# Shaping a minibinder against ribosome-binding factor A

Target, ribosome-binding factor A from Planctomycetota: MPNRRQERMARVIKEAVSDIINNHLQDPRIEGFISVTEVKTEPDLKSAEVYISIMAENDIKQRLSYTAIQHAVGRIQALLGDYIESRYCPHLYLHLDERMKKTMETMRLIDEVSKEFKKESDTDSETESEEEEK

Starting binder, 79 residues: DEESEEAKRRRREIKQRLLQQNEEAIEKFLDAVDKLEEALKNGSNPDELRKIIKEVLKQIKKYQRIQKEYEREFREPSQ

Folding the sequences together gives this model.
Amino acid sequence: MPNRRQERMARVIKEAVSDIINNHLQDPRIEGFISVTEVKTEPDLKSAEVYISIMAENDIKQRLSYTAIQHAVGRIQALLGDYIESRYCPHLYLHLDERMKKTMETMRLIDEVSKEFKKESDTDSETESEEEEK
Amino acid sequence: DEESEEAKRRRREIKQRLLQQNEEAIEKFLDAVDKLEEALKNGSNPDELRKIIKEVLKQIKKYQRIQKEYEREFREPSQ
């Protein structure tokens, strides 16, 4: 379980990395709405795992944006030092959080299956047994 | 690009509010997804599944609306 220092540092890193990515990087490959979803600090506060979610137009643009952010991690880490009151800045390990993307794709498939249900119901059904108001 | 100090402060306040709302939306979205996964594993009845799916869709719409507002305010040239 994280202690009070880890939680405080994680919050600082979450806010700082979000601000840096959204406001202080000038790479045109960084596209989409980028959110820091989770930060896990090590107990010694020397490193942190940072999870980001990227909502982009398509998978290709998502990967380009993630790759660009990965290549900028040294810059992000340098700027992070301005947000931390300590002289030591934790080493950042960036990870892509794909949970929201995967869930949105699943919901799209569910919607498609729902349309097939309607199509099958409209085909040759004796509709007297379906007297729902909807 | 001649923003006054007051306009700059207002834009920063709006950005912070949207990012905070987005953080809450992501958390609720992921919570709804966890509930859906559990319901699918446990074979919940169709009425419960329907409610959980509606909740997930609701959170998706909230998340997408916040992202569109952010892009509209801060990524497009026009206000």

The target site included a helical stretch from Arg11 to Asn23, strand residues Phe33 to Thr37 and Met55, and a helix from Arg99 to Asp111. The starting binder, built around two helices, had no reliable placement on it. All structures and binding effects here came from a prediction model, not from experiments.

Each mutant was compared with the reference, the best design up to that point. Substitutions always refer to the binder.

## The two binder helices

Leu30His left predicted binding unchanged. The model could not place the binder confidently with either leucine or histidine at this first-helix position, so the starting design remained the reference.

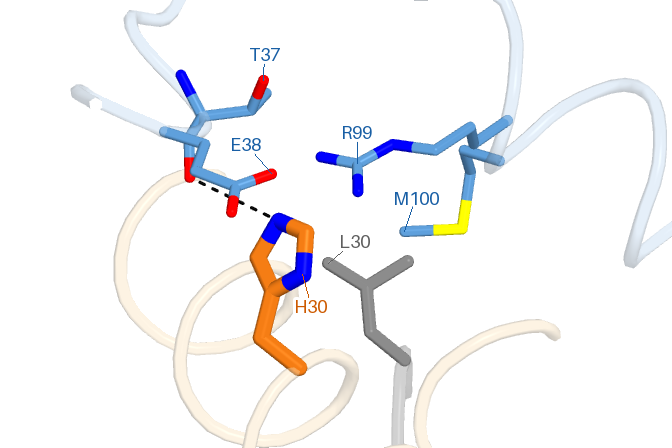
Leu30His near target Thr37, Glu38, Arg99 and Met100, with the old side chain in gray, the new one in orange and target residues in blue. Each close-up shows one of several predicted models, with close polar atoms joined by dashes; the text goes by what most predictions agree on, which may be fewer bonds.

Ile53Val made no real difference to predicted binding either. Trimming a carbon from this second-helix side chain left the binder without a settled position.

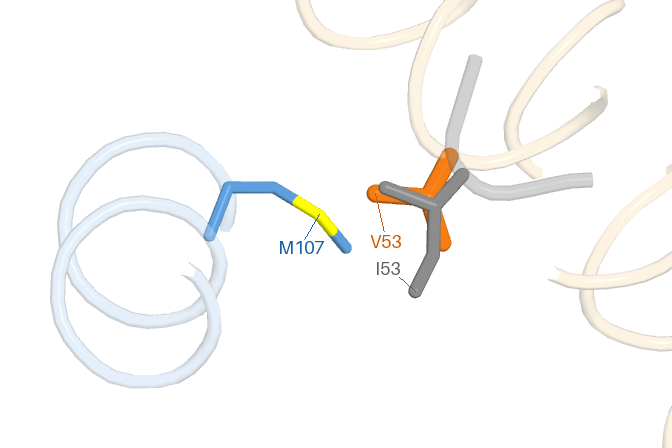
Ile53Val beside target Met107.

With Asp47Lys and Gln67Met, predicted binding again stayed level. Reversing a charge and replacing an amide with a hydrophobic side chain, both on the second helix, produced no dependable interface.

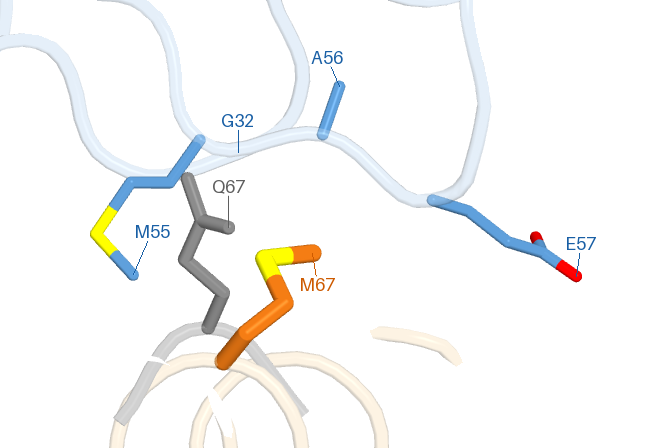
Gln67Met near target Gly32, Met55, Ala56 and Glu57, with the old binder overlaid on the new pose.

Ile26Thr greatly improved predicted binding and became the reference. The binder now docked convincingly, with Thr26 on its first helix hydrogen bonding to target Ser35 and resting against Thr37 and Met100. Threonine is branched like isoleucine but smaller and more polar, which probably suited a spot next to the strand's hydroxyl groups.

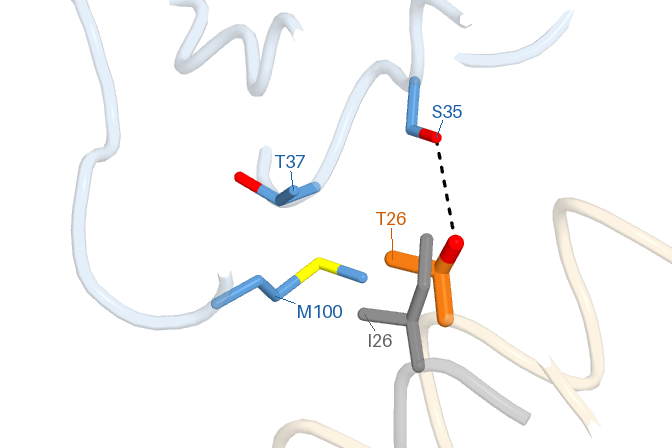
Ile26Thr with target Ser35, Thr37 and Met100.

## The hydrophobic patch around target Met100

Tyr63Leu with Gln67Tyr sharply reduced predicted binding. On the second helix, Tyr63 had spanned target Phe33, Met55, Met100 and Met104, whereas leucine reached only Met100. Position 67 traded target Phe33 for Gly32, Met55, Ala56 and Glu57, and binder Asn22 lost its hydrogen bond to the backbone of target Ile34. The new ring apparently could not make up for these losses.

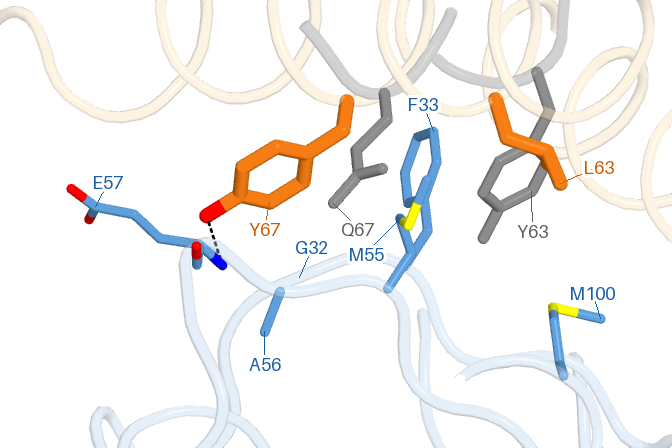
Tyr63Leu and Gln67Tyr near target Phe33, Met55, Glu57 and Met100, with the old binder overlaid on the new pose.

Predicted binding also fell steeply with Phe29Leu and Glu76Arg, and the pose became uncertain. Binder Phe29 had lain against target Met100, Thr103 and Met104, while Glu76, in a loop, had no lasting contact. Losing the broad aromatic face seemed the likelier cause, though neither substitution was tested alone.

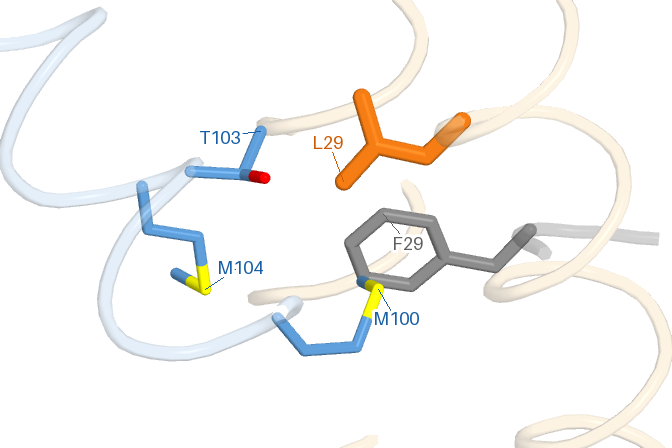
Phe29Leu with target Met100, Thr103 and Met104.

Asp34Val plus Ile60Asn brought a large reduction in predicted binding. Binder Asp34 had formed a salt bridge with target Arg99, and Ile60 had touched target Met104 and Met107. Removing the charge or putting an amide among methionines could each explain why the binder no longer docked reliably.

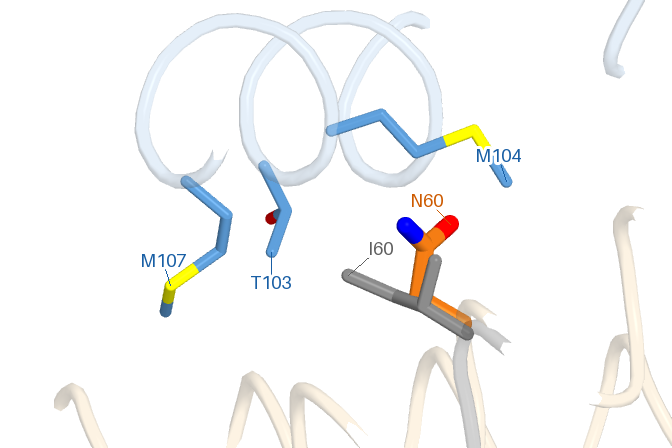
Ile60Asn near target Thr103, Met104 and Met107, with the mutant overlaid on the earlier pose.

Phe29Trp with Gln67Met improved predicted binding, and both were carried forward. Tryptophan kept target Met100, Thr103 and Met104, and methionine kept target Phe33. More nonpolar surface against the same partners may have helped, although the credit could not be divided. The gain came even as binder Asn22 and Thr26 lost their hydrogen bonds to target Ser35, so those bonds appeared dispensable.

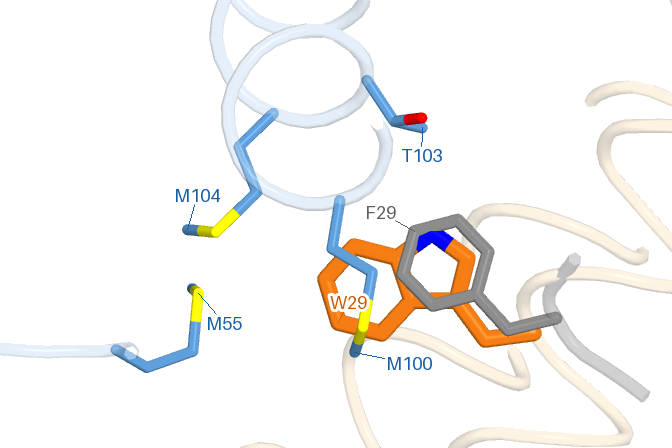
Phe29Trp with target Met55, Met100, Thr103 and Met104.

Combining Val56Ile and Tyr63Arg reduced predicted binding heavily. Val56 had touched target Met107, and Tyr63 had covered target Phe33, Met55 and Met100, but the mutant had no trustworthy pose. A charge in that greasy patch was plausibly more disruptive than the extra carbon at 56.

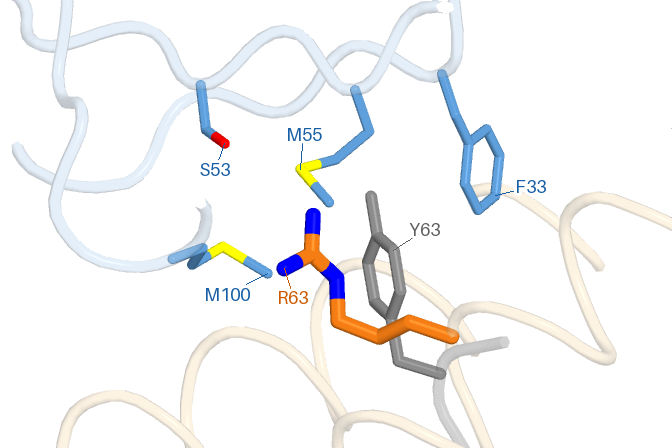
Tyr63Arg near target Phe33, Ser53, Met55 and Met100, with the mutant overlaid on the earlier pose.

Val33Leu, on the first helix, reduced predicted binding. Both side chains met target Thr103, and the mutant even regained the hydrogen bonds to target Ser35 and a contact from Ile60 to target Met107. The contacts did not explain the decline; leucine may simply have fitted less comfortably.

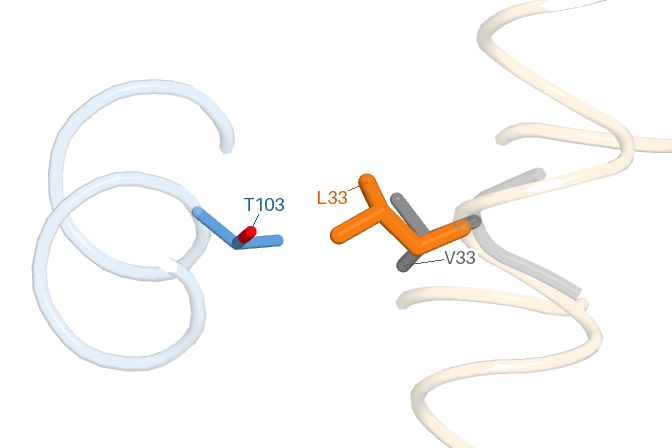
Val33Leu beside target Thr103.

## The strand edge and the helix beside it

For Leu19Arg with Tyr63Phe, predicted binding was much reduced. Like leucine, Arg19 touched target Asn22, and it added target Phe33 and a hydrogen bond to target Asn23. Phe63, lacking tyrosine's hydroxyl, kept target Met55 and Met100 but lost Phe33. The binder shifted, breaking the hydrogen bonds from its Lys15 to target Asn22 and Asn23 and from its own Asn22 to the backbone of target Ile34.

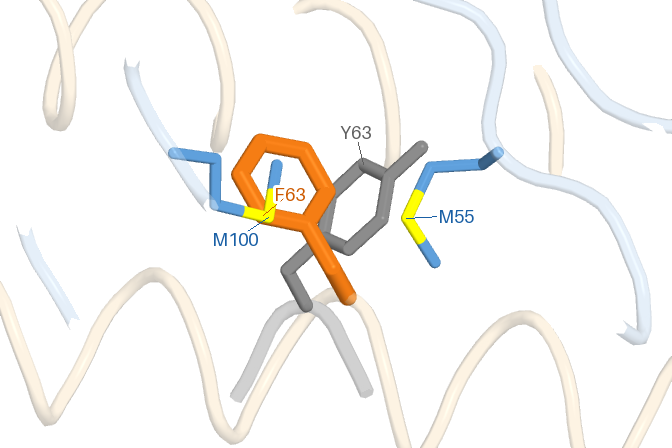
Tyr63Phe near target Met55 and Met100, with the old binder overlaid on the new pose.

Asn22Leu and Glu23Asp together caused a steep drop in predicted binding. Leucine still lay against target Phe33 but could not replace asparagine's hydrogen bond to the Ile34 backbone. The shorter Asp23 left target Lys14 and bonded to Ser35 instead. Exposed strand backbone benefits from a polar partner, so the missing amide was a reasonable suspect.

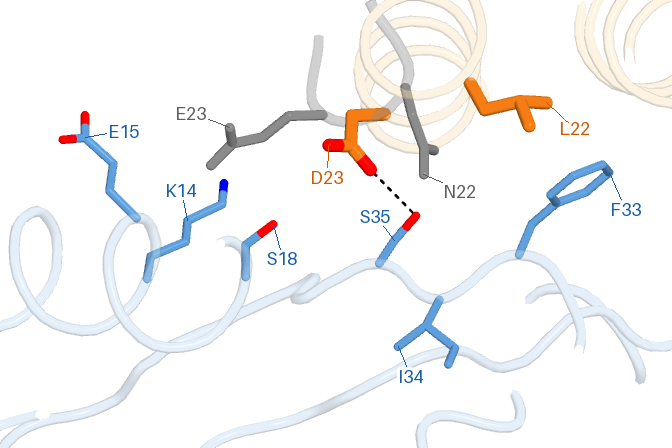
Asn22Leu and Glu23Asp with target Lys14, Glu15, Ser18, Phe33, Ile34 and Ser35.

Leu36Ala with Ile66Gly reduced predicted binding. Leu36 had only grazed target Met107, and alanine grazed Thr103 instead, while glycine gave up Ile66's contact with target Phe33. The pose moved, and binder Lys15 switched to target Asp19 and His24 as polar partners. Smaller side chains, especially a flexible glycine, may also have loosened the binder's helices.

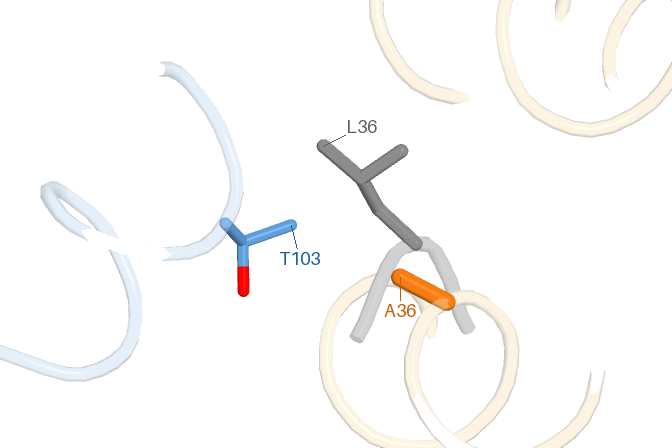
Leu36Ala near target Thr103, with the old binder overlaid on the new pose.

Predicted binding was greatly reduced by Asn22Ile with Leu57Ile. Isoleucine at 22, like leucine, kept target Phe33 but lost the backbone bond to Ile34. Ile57 only brushed target Met107, where leucine had sat firmly, and binder Tyr63 and Ile66 came away from target Phe33. The pattern again suggested a need for the amide at 22.

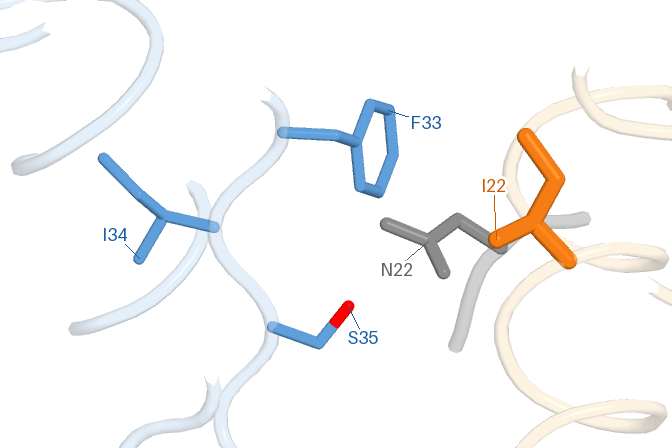
Asn22Ile with target Phe33, Ile34 and Ser35.

Leu19Phe paired with Ile53Glu reduced predicted binding substantially. Phe19 kept target Asn22 and added Phe33, and Glu53 pressed against target Met107 and Ile110, where isoleucine had hardly touched Met107. That put a charge on hydrophobic surface. The binder also shifted, losing the bonds from its Lys15 and Asn22 to the target backbone, which the added packing apparently did not offset.

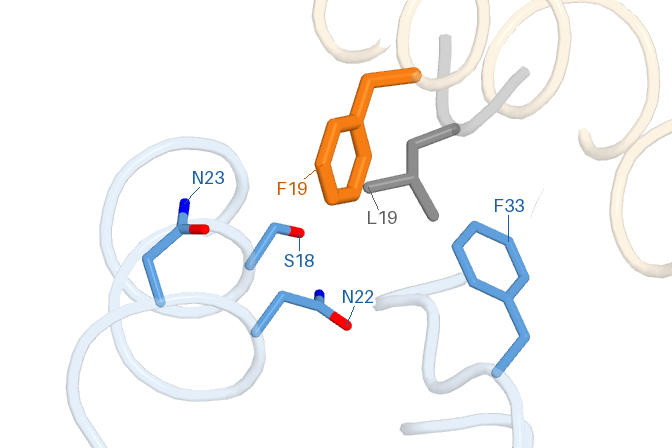
Leu19Phe with target Ser18, Asn22, Asn23 and Phe33.

## The flanking helices and the surface between them

Glu23Leu with Leu57Arg improved predicted binding and became the reference. Glu23 had touched only target Lys14, while leucine lay along Lys14, Glu15 and Ser18, perhaps also relieving repulsion from target Glu15. Arg57 exchanged leucine's contact with target Met107 for a salt bridge to Asp111, and binder Asn22 regained its bond to target Ser35. Either substitution, or both, could have supplied the gain.

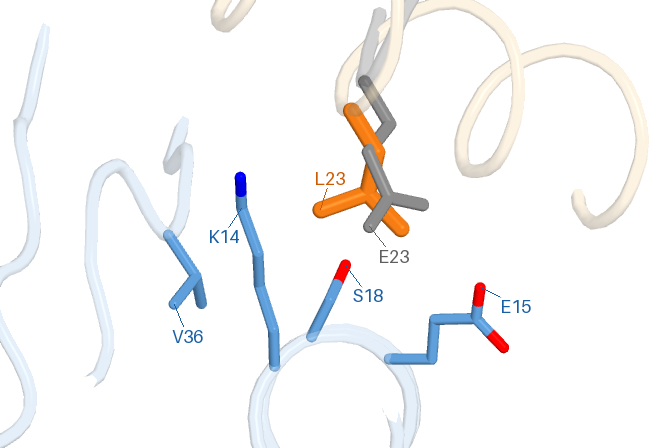
Glu23Leu with target Lys14, Glu15, Ser18 and Val36.

Trp29Phe with Val56Leu left predicted binding essentially unchanged, so the reference stayed. Phenylalanine kept target Met100, Thr103 and Met104 but lost Met55, while Leu56 added target Thr103 to valine's contact with Met107. Either aromatic ring may have sufficed at 29, or the two effects may have cancelled.

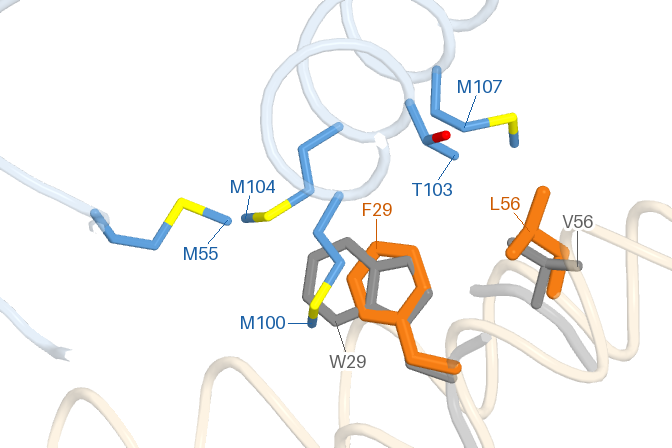
Trp29Phe and Val56Leu with target Met55, Met100, Thr103, Met104 and Met107.

A large reduction in predicted binding followed Asn22Phe with Glu71Gly. The ring touched target Phe33, Ile34, Ser35 and Met55 but could not make asparagine's hydrogen bonds. The binder moved, and its Leu23 left target Lys14 and Glu15. Position 71 had no lasting target contact in either form, although glycine could have weakened the second helix.

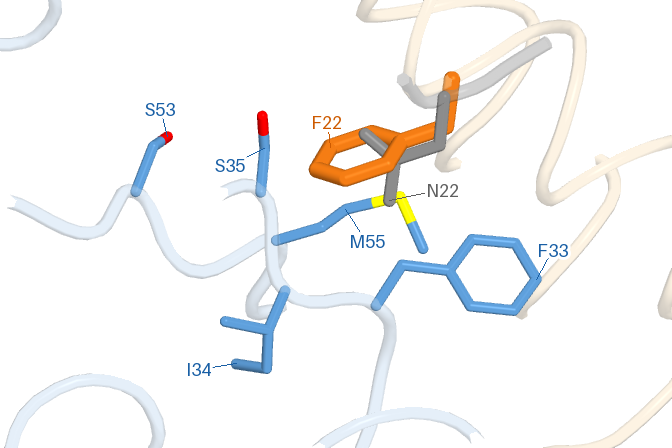
Asn22Phe near target Phe33, Ile34, Ser35, Ser53 and Met55, with the old binder overlaid on the new pose.

Ile66Arg alone sharply reduced predicted binding. Isoleucine had only skimmed target Phe33, and arginine found no steady partner. The pose shifted, separating binder Leu19 from target Asn22 and binder Asn22 from target Phe33. So light a contact hardly explained the loss, and Ile66 may instead have helped hold the binder's helices in position.

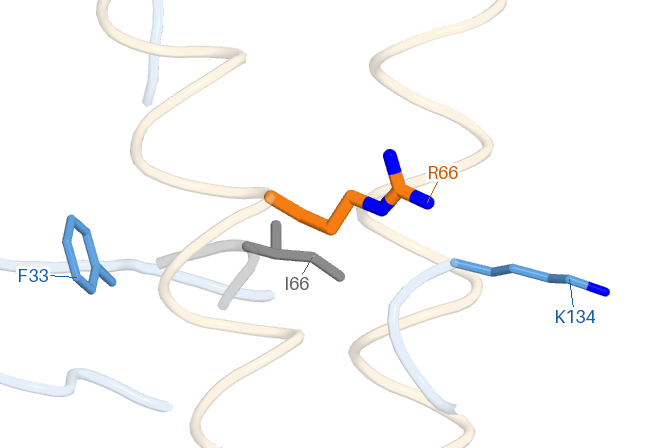
Ile66Arg with target Phe33 and Lys134.

## What this target wants

The best design carried Glu23Leu, Ile26Thr, Phe29Trp, Leu57Arg and Gln67Met. It had a confidently modelled interface and far better predicted binding than the start.

Final binder: DEESEEAKRRRREIKQRLLQQNLEATEKWLDAVDKLEEALKNGSNPDELRKIIKEVRKQIKKYQRIMKEYEREFREPSQ

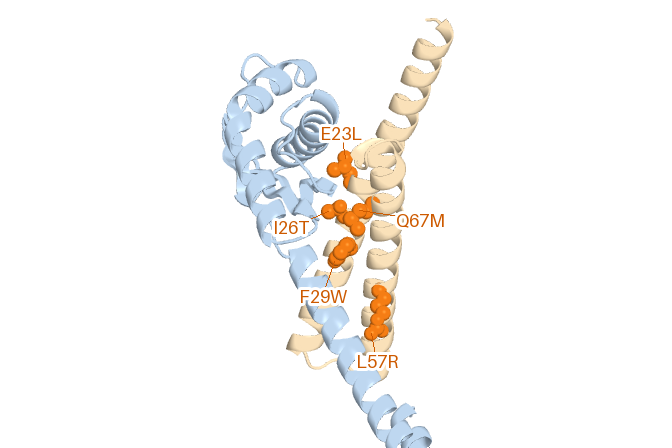
The final complex, with the target in pale blue, the binder in pale orange and side chains that differ from the start as orange spheres.

The predictions favored a small polar threonine at binder position 26, over target Ser35, Thr37 and Met100; this was the only gain traced to a single substitution. They also favored Asn22, bonded to the target's strand at Ile34 and Ser35. Every mutant with a hydrophobic residue at 22 fared far worse, though each carried a second substitution.

For the hydrophobic surface, they favored an aromatic ring at 29 against target Met100, Thr103 and Met104, and tyrosine at 63 across target Phe33, Met55 and Met100. Binder Met67 and Tyr70 covered target Phe33, Val56 and Ile60 met Met107, and Leu30 and the compact Val33 lay against the same target helix.

At the edges, the preferred design placed Leu19 against target Asn22 and Leu23 along target Lys14 and Glu15. Its polar links ran from Lys15 to target Asn22 and Asn23, from Glu27 to target Arg11, and from Arg57 to target Asp111.

The predictions argued against charges or amides on the methionine-rich surface, extra bulk at 19 or 33, and arginine or glycine in place of Ile66. Added packing generally did not pay when it displaced the binder and broke its hydrogen bonds to the target backbone.